# Fitting a helical minibinder to D1 from Caligidae

How can a helix grip a surface made mostly of loops? This site on D1, a protein from Caligidae, mixes aromatic rings and aliphatic side chains with positive charges and exposed backbone. A binder must cover the greasy parts without leaving polar groups buried and unpaired. Here the candidate is a 65-residue minibinder.

Target sequence: MLRFCVFTLLFLCGFVASDDGQTLELFLSEENFQDLNLYPVSALKEMSVCYGFFVQTGSTYSVDSTQTKPAVNVLPLMEPGKTYTLVMADPDARTRSNPILRSYLHWMVTDITTQNFDLSVEAVKYFGPGPPKGTGPHRYIFLLFEQPGSVSLGGVSNSNRARFNVGDFAGSNQLGLIAGNFFFAENK

Starting binder sequence: DEEQNQKILRAFYLLRLAIGDLEDMIDDIDDAGDDSEDAEEIKEIIREIIEKIKEIIKELDKFLN

All structures and changes in binding below are computed from predicted interfaces, not measured. Each variant makes replacements in the binder and is compared with the baseline, the best design up to that point.

## Variant 1

Q: In the binder's first helix, Phe12 rests against target Asn158 and Ser159, while Asp24 grazes target Ile100. Are Phe12Ile and Asp24Gln together predicted to improve binding, or are they a liability?

A: They improve predicted binding, and this variant becomes the baseline. Ile12 keeps Ser159, Gln24 settles against Ile100, and binder Leu9 now reaches Asn158. Binder Tyr13 loses its backbone hydrogen bond to target Tyr104 and its contact with target Pro132. Less bulk at 12 may ease the fit, and a neutral amide may suit Ile100 better than a charge, but their contributions cannot be separated.

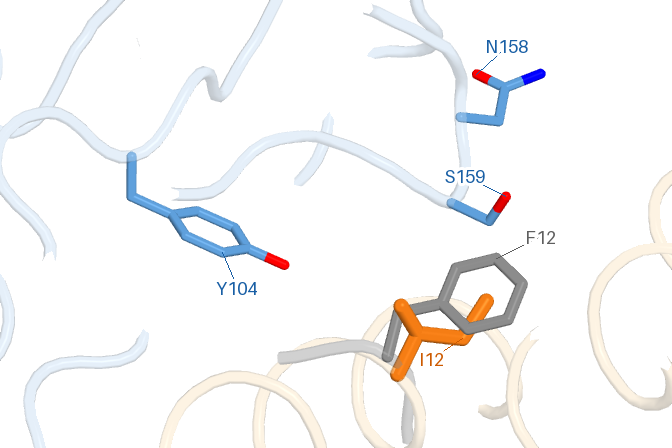
Phe12Ile near target Tyr104, Asn158 and Ser159, with the old side chain gray, the new one orange and target residues blue. Each close-up shows one of several predicted models, with close polar atoms joined by dashes; the text follows the consensus of the predictions, so the two can differ.

## Variant 2

Q: Binder Gln6, early in the first helix, hydrogen-bonds to the backbone of target Tyr126. Would Gln6Arg likely compromise the binder's hold?

A: Unlikely; the predicted hold stays about the same, and the baseline stands. Arg6 finds no lasting partner, which suggests that the original hydrogen bond contributes little.

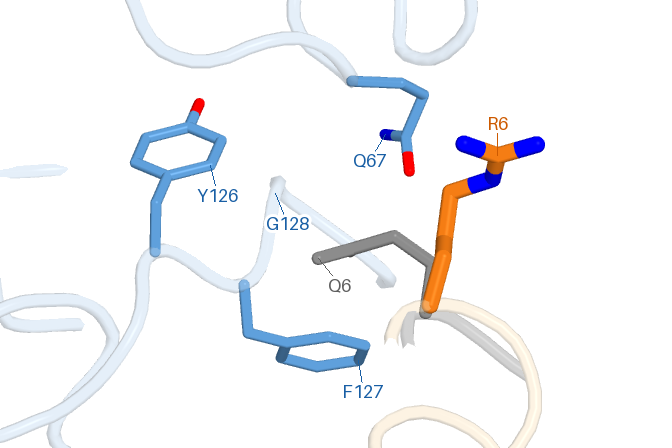
Gln6Arg beside target Gln67, Tyr126, Phe127 and Gly128.

## Variant 3

Q: Gln6Lys replaces the same glutamine, the partner of target Tyr126. What does it do to predicted binding?

A: It leaves it essentially unchanged and is not kept. Lys6 hydrogen-bonds to target Thr68 instead. Flexible polar side chains seem interchangeable here, perhaps because water competes for their bonds.

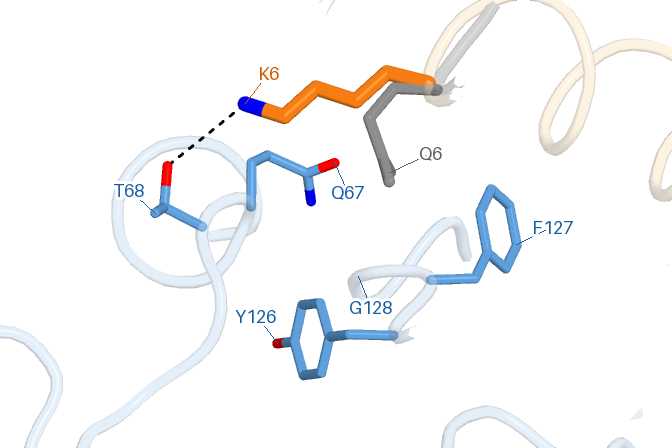
Gln6Lys beside target Gln67, Thr68, Tyr126 and Phe127.

## Variant 4

Q: In the first helix, Leu9 lies against target Phe127 and Asn158. Binder Tyr13 meets target Tyr104, Phe127 and Gly130, hydrogen-bonding to the glycine's backbone. Do Leu9Asn and Tyr13Ile make the predicted binding weaker?

A: Yes, far weaker, so both are dropped. The binder can no longer be placed reliably, leaving its new contacts unknown. Removing a greasy side chain and an aromatic ring together plausibly strips the cover from Phe127, though either might dominate.

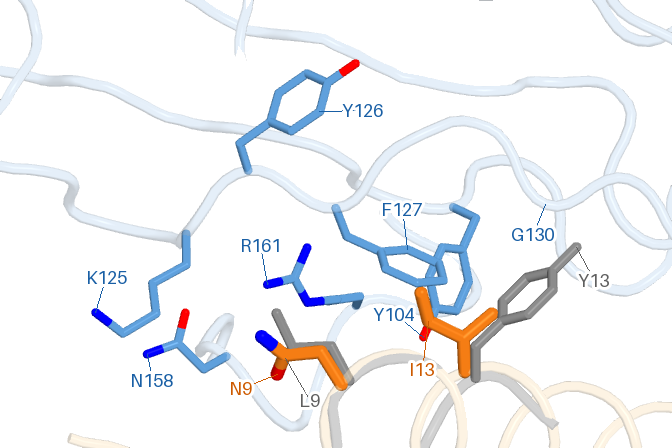
Tyr13Ile and Leu9Asn, laid onto the earlier design's pose, near target Tyr104, Phe127, Gly130 and Asn158.

## Variant 5

Q: Binder Leu9 and Arg10 both lean on target Phe127, with Leu9 also reaching target Asn158. Do Leu9Val and Arg10Asn reduce how well the binder is expected to hold on?

A: Yes, the predicted hold is greatly reduced, and neither is kept. Again no dependable placement emerges. Both new side chains are shorter and less favorable in a helix, so lost reach or a less stable helix could be responsible.

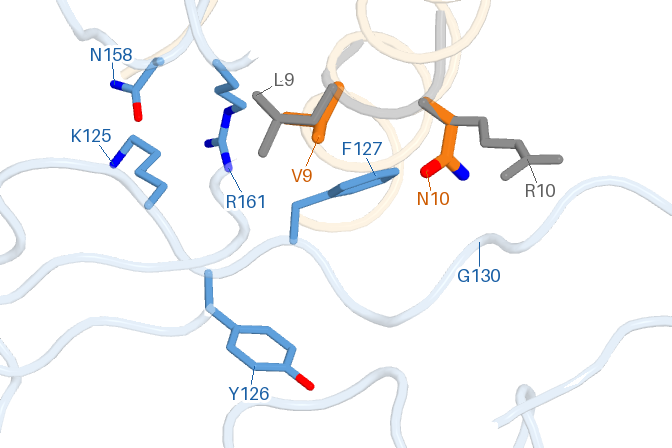
Leu9Val and Arg10Asn, laid onto the earlier design's pose, near target Tyr126, Phe127 and Asn158.

## Variant 6

Q: Binder Tyr13 covers target Tyr104, Phe127 and Gly130. A turn along, Arg16 lies against target Tyr104 and Ala162 and hydrogen-bonds to the backbone of target Ser159. Up, down or flat: where do Tyr13His and Arg16Gln take predicted binding?

A: Flat, so the baseline stays. His13 touches the same residues without tyrosine's hydrogen bond to Gly130. Gln16 gives up Ala162 but bonds to both Tyr104 and the Ser159 backbone, while binder Leu17 loses target Leu101. Gains and losses may cancel, and a positive charge at 16 appears unnecessary.

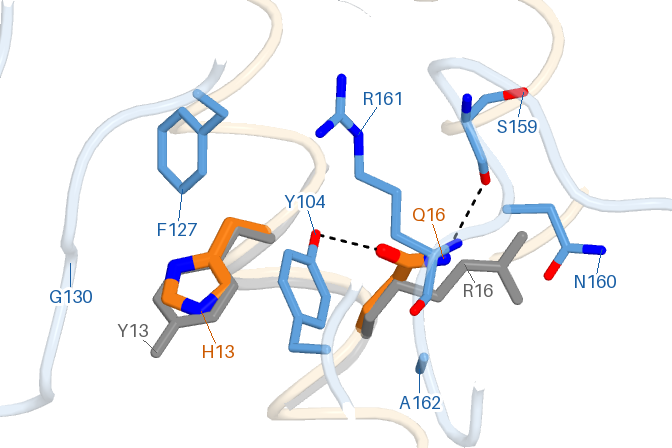
Arg16Gln and Tyr13His among target Tyr104, Phe127, Gly130, Ser159 and Ala162.

## Variant 7

Q: Binder Asn5, near the start of the first helix, only brushes target Lys125. Is Asn5Leu predicted to help binding, or is it a liability?

A: Neither; it is neutral and is set aside. Leu5 nestles against Lys125, and binder Gln6 gains a hydrogen bond to the backbone of target Gly128. However, binder Asn65 loses its backbone bond to Lys125, so the exchange may simply be even.

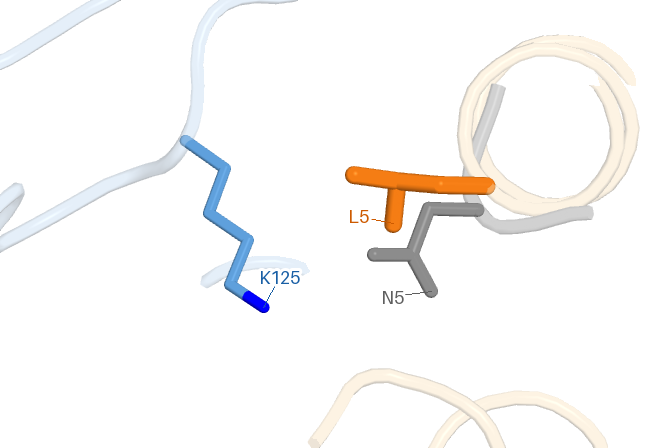
Asn5Leu next to target Lys125.

## Variant 8

Q: Binder Arg16 contacts target Tyr104 and Ala162 and donates a hydrogen bond to the backbone of target Ser159. Would Arg16Trp likely compromise the hold?

A: Unlikely; the predicted hold tightens, and this becomes the baseline. Trp16 preserves all those interactions. Elsewhere, binder Gln24 gains a hydrogen bond to target Asn98, and binder Leu17 loses target Leu101. The indole probably offers a broader, more rigid surface than arginine or glutamine while still supplying an NH donor. It also removes a positive charge from an arginine-rich site.

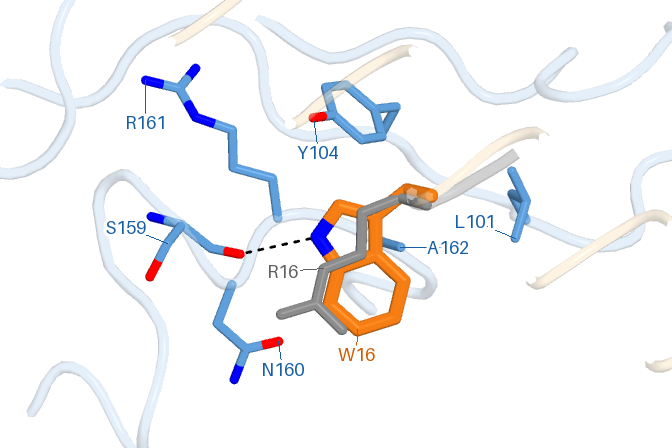
Arg16Trp among target Leu101, Tyr104, Ser159 and Ala162.

## Variant 9

Q: Binder Gln4, early in the first helix, has no regular target partner. Trp16 meets target Tyr104 and Ala162 and bonds to the backbone of target Ser159. What do Gln4Glu and Trp16Phe do to predicted binding?

A: They impair it and are discarded. Glu4 stays out of contact too. Phe16 touches Tyr104, Ser159 and Ala162, but its smaller ring cannot donate the hydrogen bond. That is the likelier cause, although an effect of the added charge at 4 is not excluded.

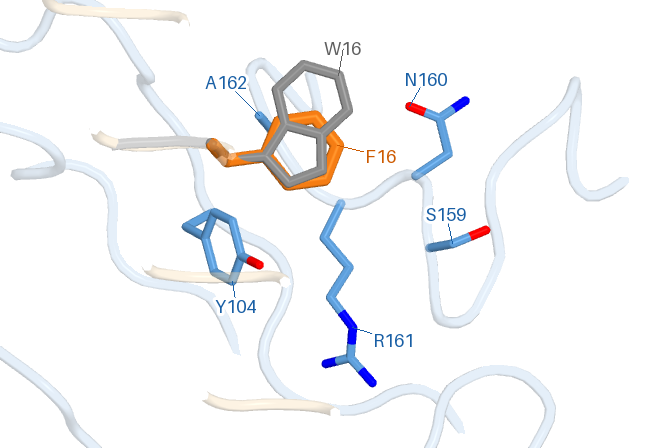
Trp16Phe among target Tyr104, Ser159 and Ala162.

## Variant 10

Q: Binder Ile12 sits against target Ser159. Does Ile12Val make this a weaker binder in the model?

A: No, predicted binding is about the same, and isoleucine stays. Val12 still reaches Ser159, so isoleucine's extra carbon apparently adds little.

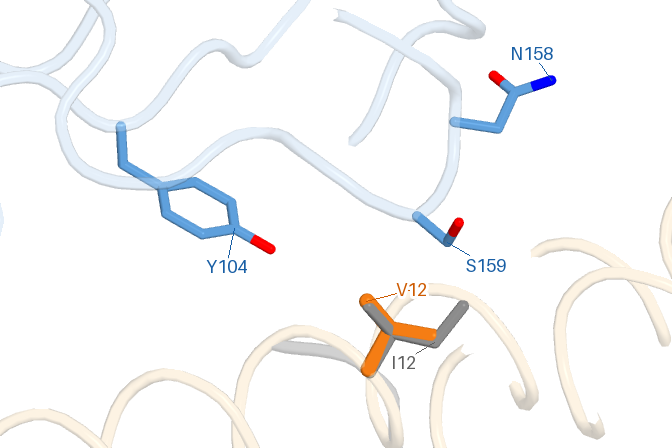
Ile12Val near target Tyr104, Asn158 and Ser159.

## Variant 11

Q: In the first helix, Leu9 contacts target Phe127 and Asn158, and Leu17 contacts target Arg94. Do Leu9Pro and Leu17Val reduce the predicted hold?

A: Yes, sharply, and the baseline remains. Pro9 keeps only Phe127, and binder Gln6 loses its bond to target Tyr126. Val17 retains Arg94 and adds target Leu101, while binder Tyr13 and Leu64 pick up target Pro132 and Ser159, respectively. Proline lacks the backbone NH that a helix needs, so distortion may outweigh these gains, though Val17 could share the blame.

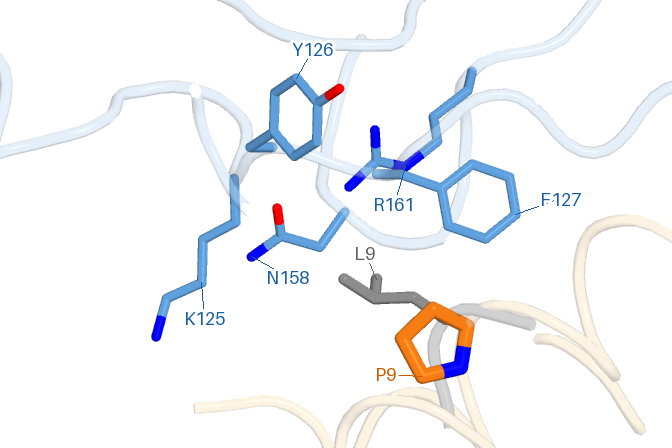
Leu9Pro near target Tyr126, Phe127 and Asn158.

## Variant 12

Q: Binder Arg10 lies along target Phe127, and binder Leu17 touches target Arg94. With Arg10Leu and Leu17Trp, does predicted binding go up, down or stay flat?

A: Down, so neither is retained. Leu10 still meets Phe127, while Trp17 spreads across target Ala93, Arg94, Pro132, Thr135 and His138. These wider contacts do not explain the decline. The large ring may fit awkwardly, or leucine may substitute poorly for a long, flexible side chain.

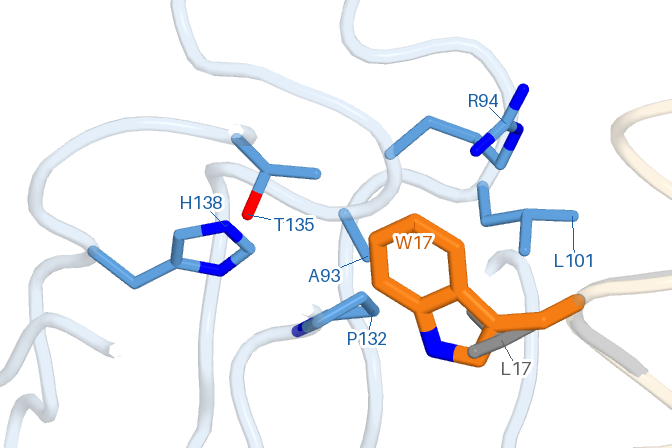
Leu17Trp among target Ala93, Arg94, Pro132, Thr135 and His138.

## Variant 13

Q: Binder Gln24, late in the first helix, hydrogen-bonds to target Asn98. Is Gln24Leu an expected improvement in binding or a liability?

A: Neither; it is neutral, and glutamine stays. Leu24 trades the hydrogen bond for nonpolar contact with target Ile100, apparently of similar value.

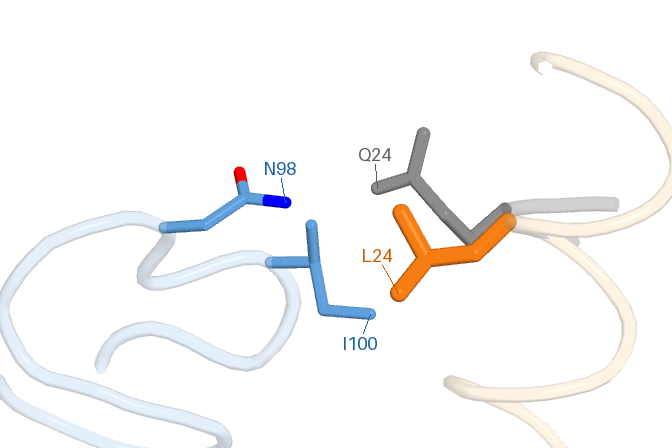
Gln24Leu beside target Asn98 and Ile100.

## Variant 14

Q: Binder Gln6 bonds to the backbone of target Tyr126, and Leu64, in the binder's tail, rests on target Asn158. Would Gln6Trp and Leu64His likely compromise the hold?

A: Yes, the predicted hold weakens, and both are dropped. Trp6 only skims target Gln67 and Phe127, while His64 stays against Asn158. Arginine and lysine gave up the Tyr126 bond without penalty, so poorly accommodated bulk at 6 or greater polarity at 64 is a better guess.

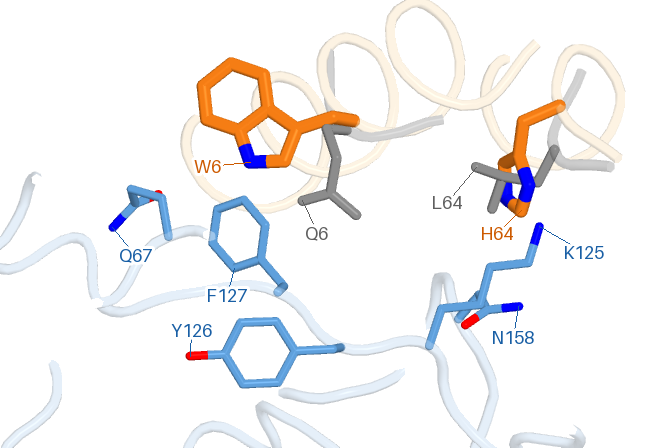
Gln6Trp and Leu64His near target Gln67, Tyr126, Phe127 and Asn158.

## Variant 15

Q: Gly20, in the binder's first helix, has glancing contact with target Ile100 and Leu101. Asp61, in the second, touches target Ser159. What do Gly20Leu and Asp61Ile do to predicted binding?

A: They impair it severely and are not kept. The complex has no trustworthy predicted arrangement. Leucine may crowd a close approach that glycine allows, or isoleucine may suit the polar Ser159 loop poorly; the pair cannot tell us which.

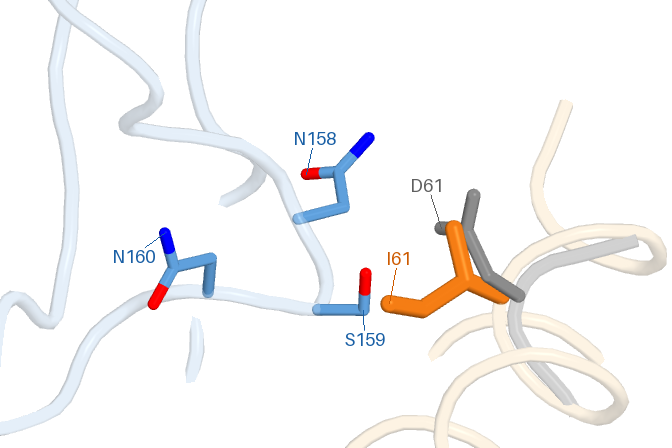
Asp61Ile, laid onto the earlier design's pose, near target Asn158, Ser159 and Asn160.

## Variant 16

Q: Binder Arg10 rests on the ring of target Phe127. Does Arg10Met weaken predicted binding?

A: No, it is about unchanged, and arginine stays. Met10 makes the same contact, suggesting that a long, flexible chain matters more here than charge.

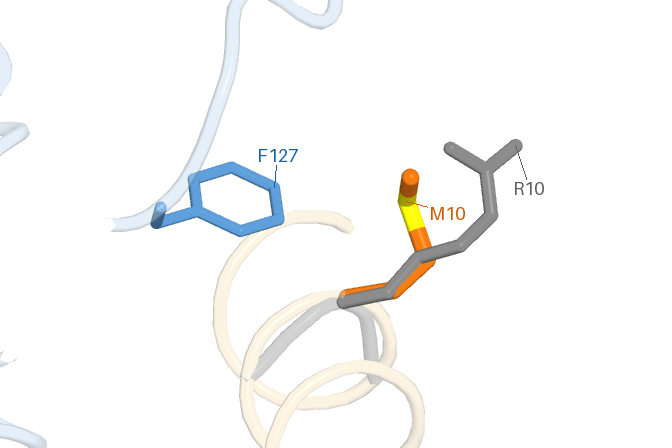
Arg10Met against target Phe127.

## Variant 17

Q: Binder Tyr13 contacts target Tyr104 and Phe127, and both touches and bonds to target Gly130. Further along the helix, Glu23 forms a salt bridge with target Arg163. Do Tyr13Asn and Glu23Met reduce the expected hold?

A: No, the predicted hold is essentially unaffected, and the baseline stands. Asn13 keeps Tyr104 and Phe127 but loses Gly130. Met23 exchanges the salt bridge for contact with Arg163 and target Ile100, which may compensate. Position 13 apparently can do without a ring, which casts more suspicion on Leu9Asn in variant 4, although isoleucine at 13 could have its own cost.

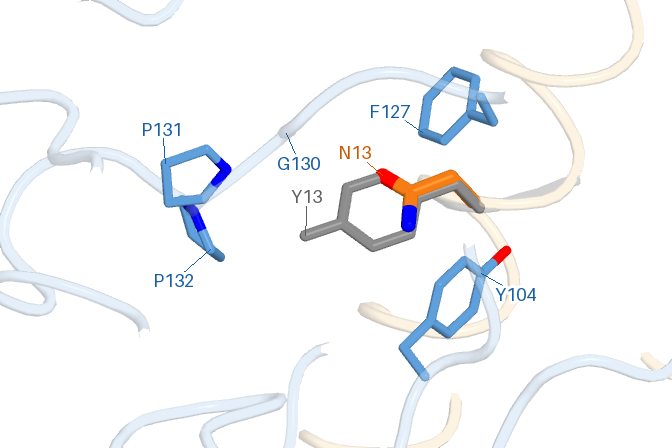
Tyr13Asn among target Tyr104, Phe127, Gly130 and Pro132.

## The resulting design

The best design is variant 8, carrying Phe12Ile, Arg16Trp and Asp24Gln. Its predicted binding is far better than that of the starting design, and its interface is modelled with confidence.

Final binder sequence: DEEQNQKILRAIYLLWLAIGDLEQMIDDIDDAGDDSEDAEEIKEIIREIIEKIKEIIKELDKFLN

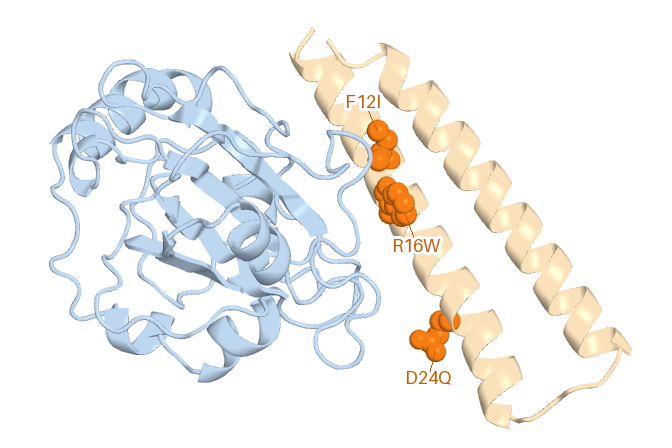
The whole final complex, with the target pale blue, the binder pale orange and side chains that differ from the start as orange spheres.

## What this target wants from a binder

The predictions favor an interface carried by the first helix. The clearest preference is tryptophan at binder position 16, covering target Tyr104 and Ala162 while donating a hydrogen bond to the Ser159 backbone. They also favor leucine at 9, against target Phe127 and Asn158. Every variant that replaces it fares far worse, though each carries a second change.

Around these, the favored binder has a compact aliphatic residue at 12, a long, flexible one at 10, and glutamine or leucine at 24. Position 13 accepts tyrosine and, in paired replacements, histidine or asparagine. Position 6 tolerates flexible polar side chains. Binder Asp21 and Glu23 pair with target Arg94 and Arg163, but the first bridge is untested and the second appears replaceable. Binder Ile57, Asp61 and Leu64 support the interface at the target's Asn158–Ser159 loop.

The predictions argue against proline or shorter side chains at 9, and against losing the donor at 16. They also caution against tryptophan at 6 or 17, histidine at 64, leucine at 20 and isoleucine at 61. All these warnings rest on paired replacements, so they identify suspects rather than proven causes.